Student: The target is the ribosomal protein L7/L12 C-terminal domain-containing protein from a Solirubrobacterales bacterium, possibly just one domain: MSIDPEYVVRIAKLEQKVSELYKHLGIEEPSGNEALSPEVMALLQQNNTIEAIKVHREQTGLDMTAAKAAIDEYLSNGG

The starting binder is an antibody Fv, numbered sequentially along each of its heavy and light chains: VH: QVQLKESGPGLVAPSQSLSITCTVSGFSLTSDDVNWVRQPPGKGLEWLGMITPGGKTYYNSALKSRLSISKDNSKSQVFLKMNSLHTDDTARYYCARQRSLSGLYWGQGTTLTVSS VL: DIQMTQSPASLSASVGETVTITCRASGNLDDFLAWYQQKQGKSPQLLVYYASNLADGVPSRFSGSGSGTQYSLKINSLQPEDFGSYYCQHMSDSTLTFGGGTKLEIK

The two are predicted to dock like this:
């Protein structure tokens, strides 16, 4: 699913506000990529990369390319 | 035991509209995309559009003004409508299921001839 | 909009030979590419998805490879039933694009 340009701007603004809230609370924001859920990680352990990408997209709202990139990054770091 | 079956009029006059129904079984329209693809005689495959589990539609930009895709989840049916037909729209029309990022699983297709 | 060029457009080969069909894209496909076989008068059948995953029931003499902008389908030791047309296909969240096809004929 491609994202409407208006939503791209809205997401960027929301991410900025979330970052400001973490800073105000003195809590470290989770790293910049969406964390893989236990369900996604279990699928990767089964070598089911396609389903892992699907589930990660569903859980995060990322597009196909972004979801794949997150999983590739996880796998390149030794899991 | 995934099955898709296209049903259409077979023969339609130019300038009229096409309506084709894709009836599916073995999967849910609430979980998988359904795509429409056509193939003119002796030619390659041309993607027409798709409908997602949530009902969002996407279309081939060259044909978008003439196409409409809809579905009825409870009847397991997907509908393709194409307006303003010309003889160049003569083709075999397929519906095909796509589960997430895997490839397409195709119906038999139904032949449309646009002729006077 | 990603453009895909499939080559060759037609190919003649003998039973027992090995052939390779190539699909090139104008941009990165991120391995979201599938291959289909279509025999005369039949619907296309999935051979390979996600660039290199063989679909259930497809003989191991078929293999997919590649990354980025260039992908290939290899058919080892051609059998009589392998002659027909082959298509690559890219998928995104909102579009599908087919290559122009390759007609594989008996020599």
């Amino acid at each position: 699913m491609s994202i409407d340009p208006e939503y791209v701007v809205r997401i960027a603004k929301l991410e900025q506000k979330v970052s400001e809230l973490y800073k105000h609370l003195g809590i470290e924001e989770p790293s910049g990529n969406e964390a893989l859920s236990p369900e996604v990680m279990a699928l990767l352990q089964q070598n089911n990369t396609i389903e892992a990408i699907k589930v990660h997209r569903e859980q995060t709202g990322l597009d196909m390319t972004a979801a794949k990139a997150a999983i590739d990054e996880y796998l390149s770091n030794g899991g | 035991q995934v099955q898709l079956k296209e049903s259409g009029p077979g023969l339609v006059a130019p300038s009229q509209s096409l309506s084709i129904t894709c009836t599916v079984s073995g999967f849910s329209l609430t979980s998988d995309d359904v795509n429409w693809v056509r193939q003119p005689p002796g030619k390659g495959l041309e993607w027409l559009g798709m409908i997602t589990p949530g009902g969002k539609t996407y279309y081939n930009s060259a044909l978008k003004s003439r196409l409409s895709i809809s579905k009825d989840n409870s009847k397991s049916q997907v509908f393709l409508k194409m307006n303003s037909l010309h003889t160049d729209d003569t083709a075999r029309y397929y519906c095909a299921r796509q589960r997430s990022l895997s490839g397409l699983y195709w119906g038999q297709g139904t032949t449309l001839t646009v002729s006077s | 909009d990603i453009q895909m060029t499939q080559s060759p457009a037609s190919l003649s080969a003998s039973v027992g030979e090995t052939v390779t069909i190539t699909c090139r894209a104008s941009g990165n496909l991120d391995d979201f590419l599938a291959w289909y076989q279509q025999k005369q008068g039949k619907s296309p059948q999935l051979l390979v998805y996600y660039a290199s995953n063989l679909a259930d029931g497809v003989p191991s003499r078929f293999s997919g490879s590649g990354s980025g902008t260039q992908y290939s389908l290899k058919i080892n030791s051609l059998q009589p039933e392998d002659f027909g047309s082959y298509y690559c296909q890219h998928m995104s969240d909102s579009t599908l694009t087919f290559g122009g096809g390759t007609k594989l004929e008996i020599k």

Which site are we considering?

Tutor: A mostly helical patch of the target: Thr49, Ile50, Glu51, Ile53, Lys54, Arg57, Met64, Thr65 and Lys68, plus Asp63 in a loop. Every structure and outcome here is computed, not measured. The starting antibody, which has no reliable pose, is our first reference.

Student: What does heavy Gln98Arg/Ser100Asp/Leu101Ile do in CDR-H3?

Tutor: This mutant is predicted to bind better and becomes the reference. A defined pose appears, with heavy Asp100 lying against the target's Lys54 and Arg57 and forming a salt bridge to the latter. Heavy Ile101 meets the target's hydrophobic Ile50, Ile53 and Met64, while heavy Arg98 only grazes Met64. Matching both charge and hydrophobicity plausibly helps, though no single replacement can take the credit.

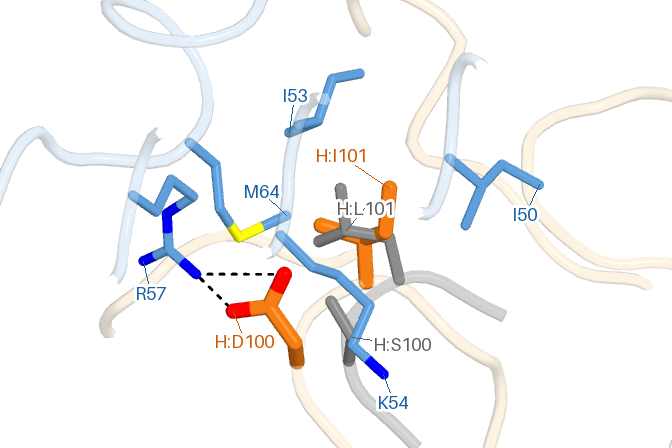
Heavy Leu101Ile and Ser100Asp beside target Ile50, Ile53, Lys54, Arg57 and Met64, with old side chains gray, new ones orange and target residues blue. Throughout, dashed lines are the polar contacts of just the one model drawn; the description keeps to bonds found in a majority of the models.

Student: What about heavy Arg98Ala?

Tutor: It is predicted to bind worse, and the pose becomes uncertain. Arg98's faint contact with the target's Met64 hardly explains that. Perhaps the long side chain supports the shape of CDR-H3.

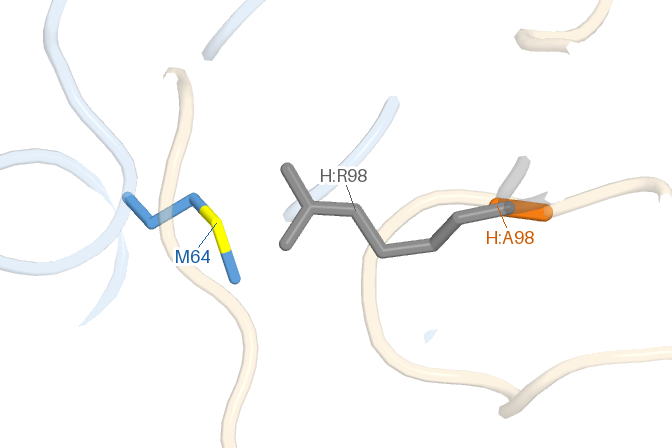
Heavy Arg98Ala with target Met64.

Student: And light Tyr50Arg/Asp93Phe?

Tutor: Predicted binding is far worse, with no dependable pose. In the reference, light Tyr50 in CDR-L2 rests on the target's Ile50, Ile53 and Lys68. Light Asp93 in CDR-L3 forms a salt bridge with the target's Arg57 and a hydrogen bond to the Met64 backbone, despite sitting near the like-charged Asp63. Phenylalanine can make neither bond, and arginine would bring positive charge toward Lys68, so either could be responsible.

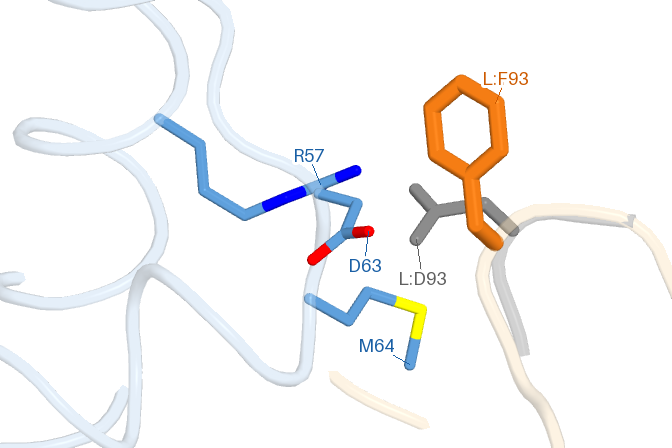
Light Asp93Phe, laid onto the reference pose, with target Arg57, Asp63 and Met64.

Student: How does light Asp30Leu/Asp31Ser/Tyr50Ser fare?

Tutor: It is predicted to bind far worse and cannot be placed with confidence. Both CDR-L1 aspartates touch the target's Lys68 in the reference, Asp31 through a salt bridge. Removing their charges along with the Tyr50 ring probably leaves that lysine poorly accommodated.

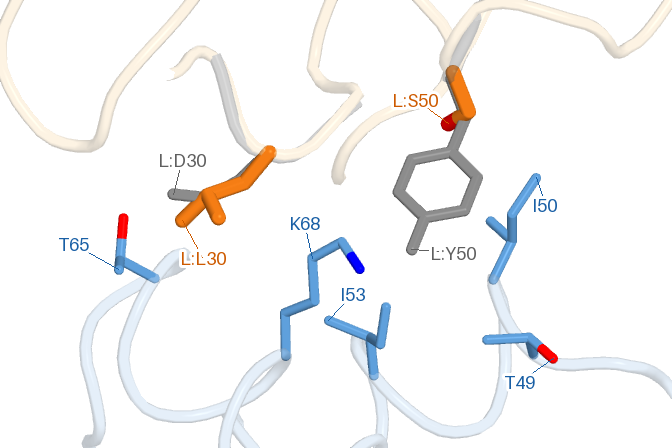
Light Tyr50Ser and Asp30Leu, laid onto the reference pose, with target Thr49, Ile50, Ile53, Thr65 and Lys68.

Student: What happens with light Phe32Leu/Asn53Ala/Asp93Arg?

Tutor: The prediction is far worse binding, without a settled pose. Light Phe32 normally lies against the target's Met64 and Lys68, and light Asn53 against its Ile50. Both side chains shrink, while the charge reversal at light 93 would set an arginine against the target's Arg57. Repulsion is plausible, but is not separated from lost packing.

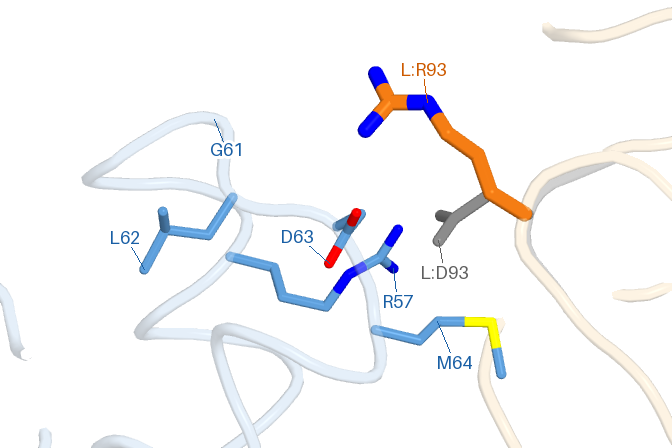
Light Asp93Arg, laid onto the reference pose, with target Arg57, Gly61, Leu62, Asp63 and Met64.

Student: And heavy Asp100Glu with light Asp31Gly/Ser92Trp?

Tutor: That combination is predicted to bind far worse, and no clear pose emerges. Glutamate keeps the charge of heavy Asp100, but its extra length may not suit the bridge to the target's Arg57. Glycine gives up light Asp31's bridge to the target's Lys68, and tryptophan may crowd the spot where light Ser92 just brushes its Met64.

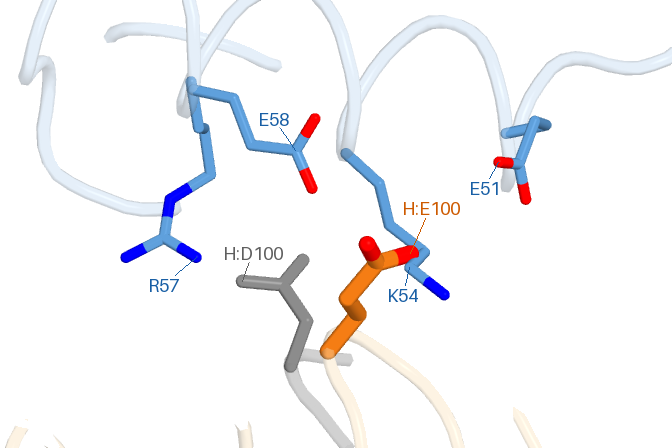
Heavy Asp100Glu, laid onto the reference pose, with target Glu51, Lys54, Arg57 and Glu58.

Student: What does heavy Arg99Tyr/Ser102Gly do?

Tutor: It is predicted to bind better and takes over as the reference. Heavy Arg99 lies against the target's Lys54; tyrosine keeps that contact without the positive charge and adds a hydrogen bond to the target's Glu51. Heavy 102 has no lasting contact either way, though glycine could affect the loop's shape. The gain comes even though light Asn53 and Met91 lose their respective contacts with the target's Ile50 and Met64.

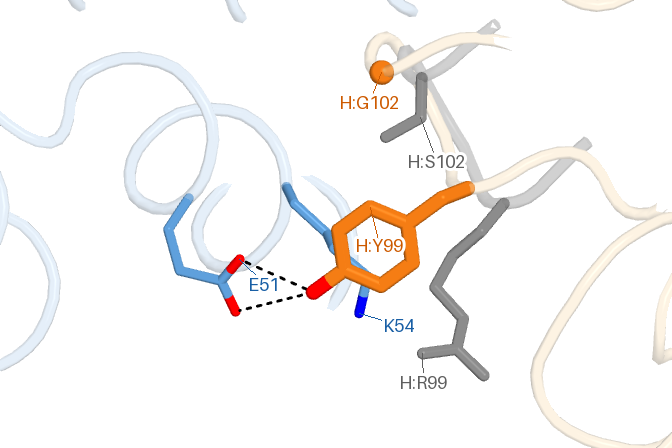
Heavy Arg99Tyr and Ser102Gly with target Glu51 and Lys54.

Student: What about light Phe32Leu/Tyr50Gln?

Tutor: The mutant is predicted to bind far worse and has no trustworthy pose. The two rings together cover the target's Ile50, Ile53, Met64 and Lys68. Their broad faces probably suit these side chains, including the lysine's hydrocarbon stem, better than leucine and glutamine do.

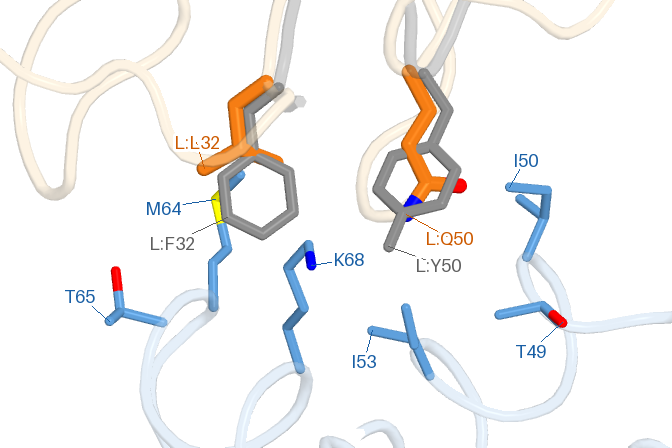
Light Phe32Leu and Tyr50Gln, laid onto the reference pose, with target Thr49, Ile50, Ile53, Met64, Thr65 and Lys68.

Student: And light Thr95His?

Tutor: Predicted binding is about the same, so the reference stays. Although this position is in CDR-L3, neither side chain makes a persistent contact with the target.

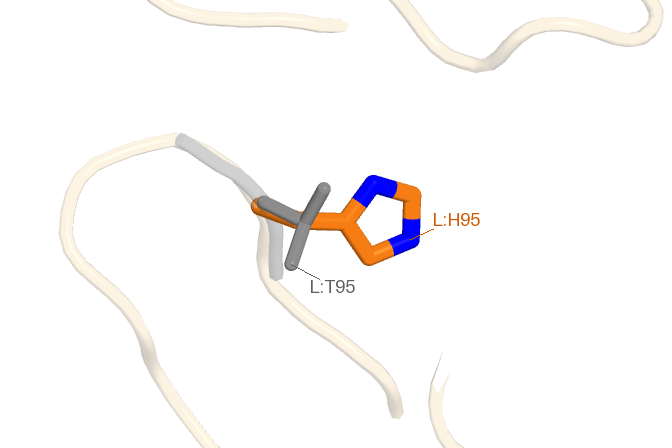
Light Thr95His, with no target residue near enough to draw.

Student: How about light Phe32Val/Asp93Trp?

Tutor: It is predicted to bind far worse, with its placement unresolved. Valine offers less surface than light Phe32 to the target's Met64 and Lys68, and tryptophan cannot reproduce light Asp93's salt bridge to its Arg57. Adding a ring at one position apparently does not make up for these losses.

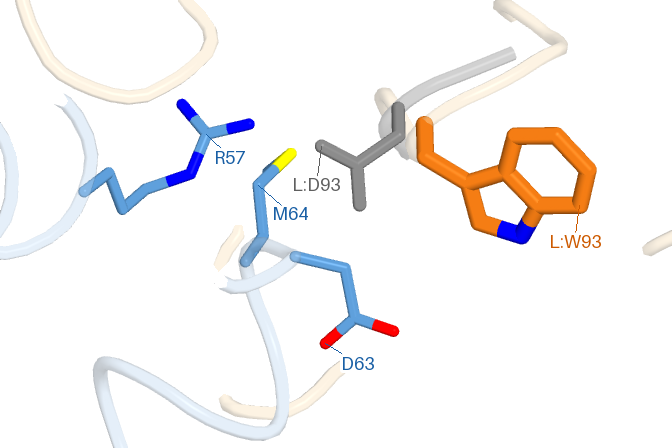
Light Asp93Trp, laid onto the reference pose, with target Arg57, Asp63 and Met64.

Student: What comes of heavy Asp100Asn with light Asp30Leu/Asp31Gly?

Tutor: Far worse binding is predicted, again without a reliable pose. Asparagine resembles heavy Asp100 in shape but lacks the charge for a salt bridge with the target's Arg57. The light aspartates beside the target's Lys68 also go, so the loss of negative charge facing a basic surface is a likely cause.

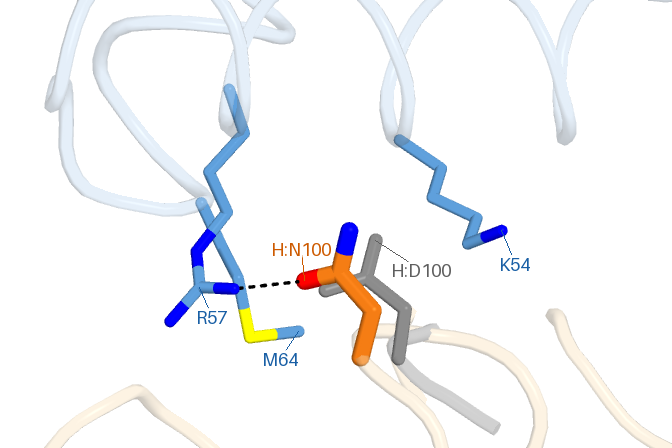
Heavy Asp100Asn with target Lys54, Arg57 and Met64.

Student: And light Tyr50Trp/Asp93Asn?

Tutor: This one is predicted to bind far worse, in a different pose. Light Trp50 contacts the target's Met64 and Lys68, leaving the two isoleucines that tyrosine covers. Light Asn93 lacks the bridge to the target's Arg57 and instead hydrogen-bonds to its Asn48 and the Ile50 backbone. New hydrogen bonds need not compensate for a lost arrangement.

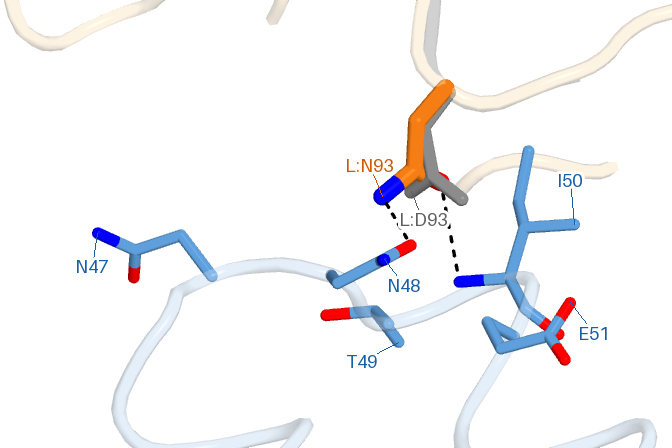
Light Asp93Asn, with the reference binder laid onto the new pose, beside target Asn47, Asn48, Thr49, Ile50 and Glu51.

Student: What about heavy Asp100Gly/Ile101Val with light Asp30Tyr?

Tutor: It is predicted to bind far worse. Heavy Val101 keeps isoleucine's hydrophobic partners, light Tyr30 touches the target's Thr65 as well as Lys68, and light Tyr50 gains a hydrogen bond to that lysine, though light Asp31 leaves it. But heavy Gly100 scarcely reaches the target's Lys54 and Arg57, and heavy Arg98 now sits near the like-charged Arg57. The missing salt bridge is my main suspect, although it is not isolated.

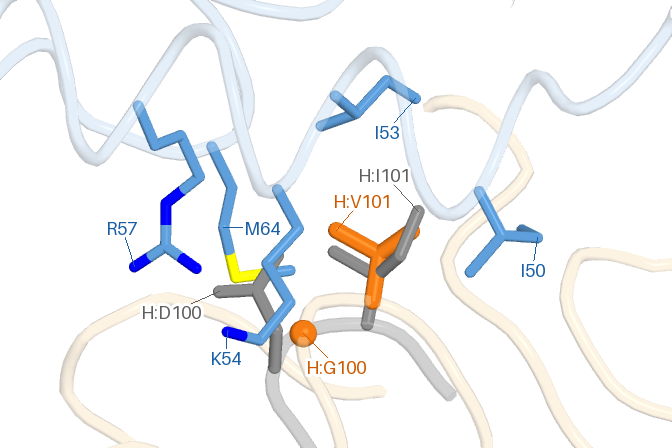
Heavy Ile101Val and Asp100Gly with target Ile50, Ile53, Lys54, Arg57 and Met64.

Student: What does heavy Tyr99Asn do?

Tutor: On its own, it is predicted to bind far worse. Asparagine keeps neither the hydrogen bond to the target's Glu51 nor the packing against its Lys54, and light Asp31 loses touch with its Lys68. A short polar side chain seems unable to reach where tyrosine does.

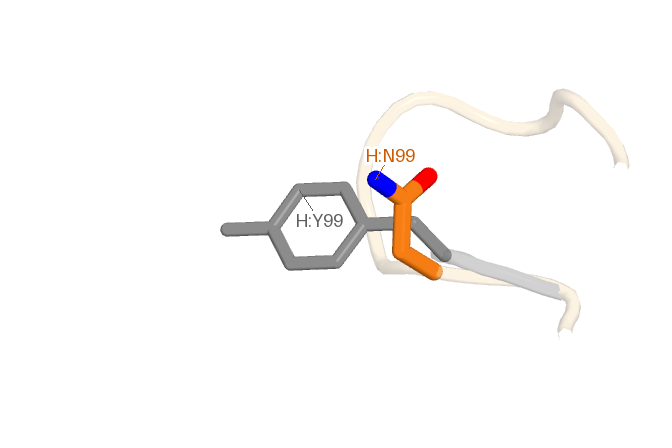
Heavy Tyr99Asn, with the reference binder laid onto the new pose and no target residue near enough to draw.

Student: And light Tyr49Ala, in the framework?

Tutor: It is predicted to bind better and becomes the reference. Light Tyr49 rests on the target's Ile50, whereas alanine only skims it, and light Asn53 regains its contact with that isoleucine. Removing the ring may let CDR-L2 settle more comfortably, though the contacts alone do not establish why.

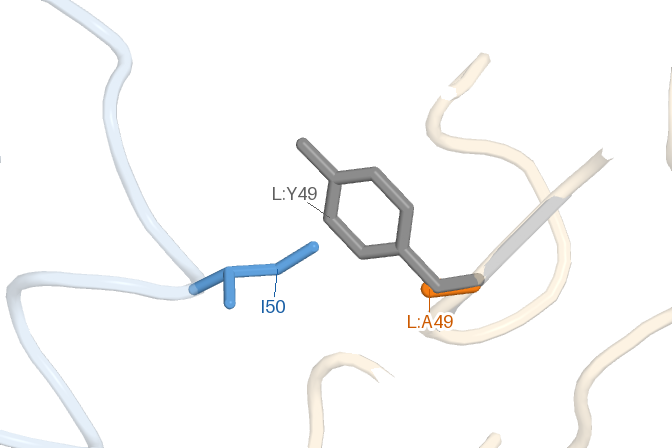
Light Tyr49Ala, with the reference binder laid onto the new pose, beside target Ile50.

Student: Which design comes out best overall?

Tutor: This one, carrying heavy Gln98Arg/Arg99Tyr/Ser100Asp/Leu101Ile/Ser102Gly and light Tyr49Ala. It has a confidently modelled interface and is predicted to bind far better than the start: VH: QVQLKESGPGLVAPSQSLSITCTVSGFSLTSDDVNWVRQPPGKGLEWLGMITPGGKTYYNSALKSRLSISKDNSKSQVFLKMNSLHTDDTARYYCARRYDIGGLYWGQGTTLTVSS VL: DIQMTQSPASLSASVGETVTITCRASGNLDDFLAWYQQKQGKSPQLLVAYASNLADGVPSRFSGSGSGTQYSLKINSLQPEDFGSYYCQHMSDSTLTFGGGTKLEIK

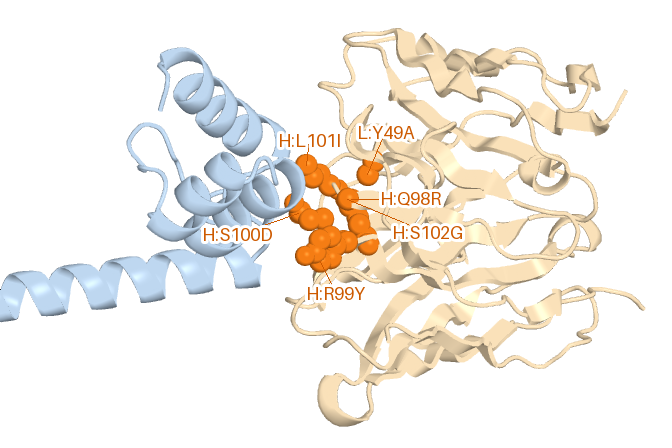
The final complex, with the target pale blue, the binder pale orange and side chains that differ from the start as orange spheres.

Student: So what does this target want from a binder?

Tutor: The predictions favor a hydrophobic center bordered by acidic side chains. Heavy Ile101 and the rings of light Phe32 and Tyr50 cover the target's Ile50, Ile53 and Met64, with light Asn53 alongside. Aspartates at heavy 100 and light 93 pair with the target's Arg57, while those at light 30 and 31 join the rings around its Lys68. Heavy 99 favors tyrosine, reaching the target's Glu51 and Lys54. Arginine is preferred to alanine at heavy 98, and alanine to tyrosine at light 49.

The predictions argue against shortening heavy Tyr99, removing or reversing those negative charges, and replacing the rings at light 32 and 50. The evidence on the aspartates and those two rings comes from combined replacements, so it supports the overall pattern more firmly than any one position.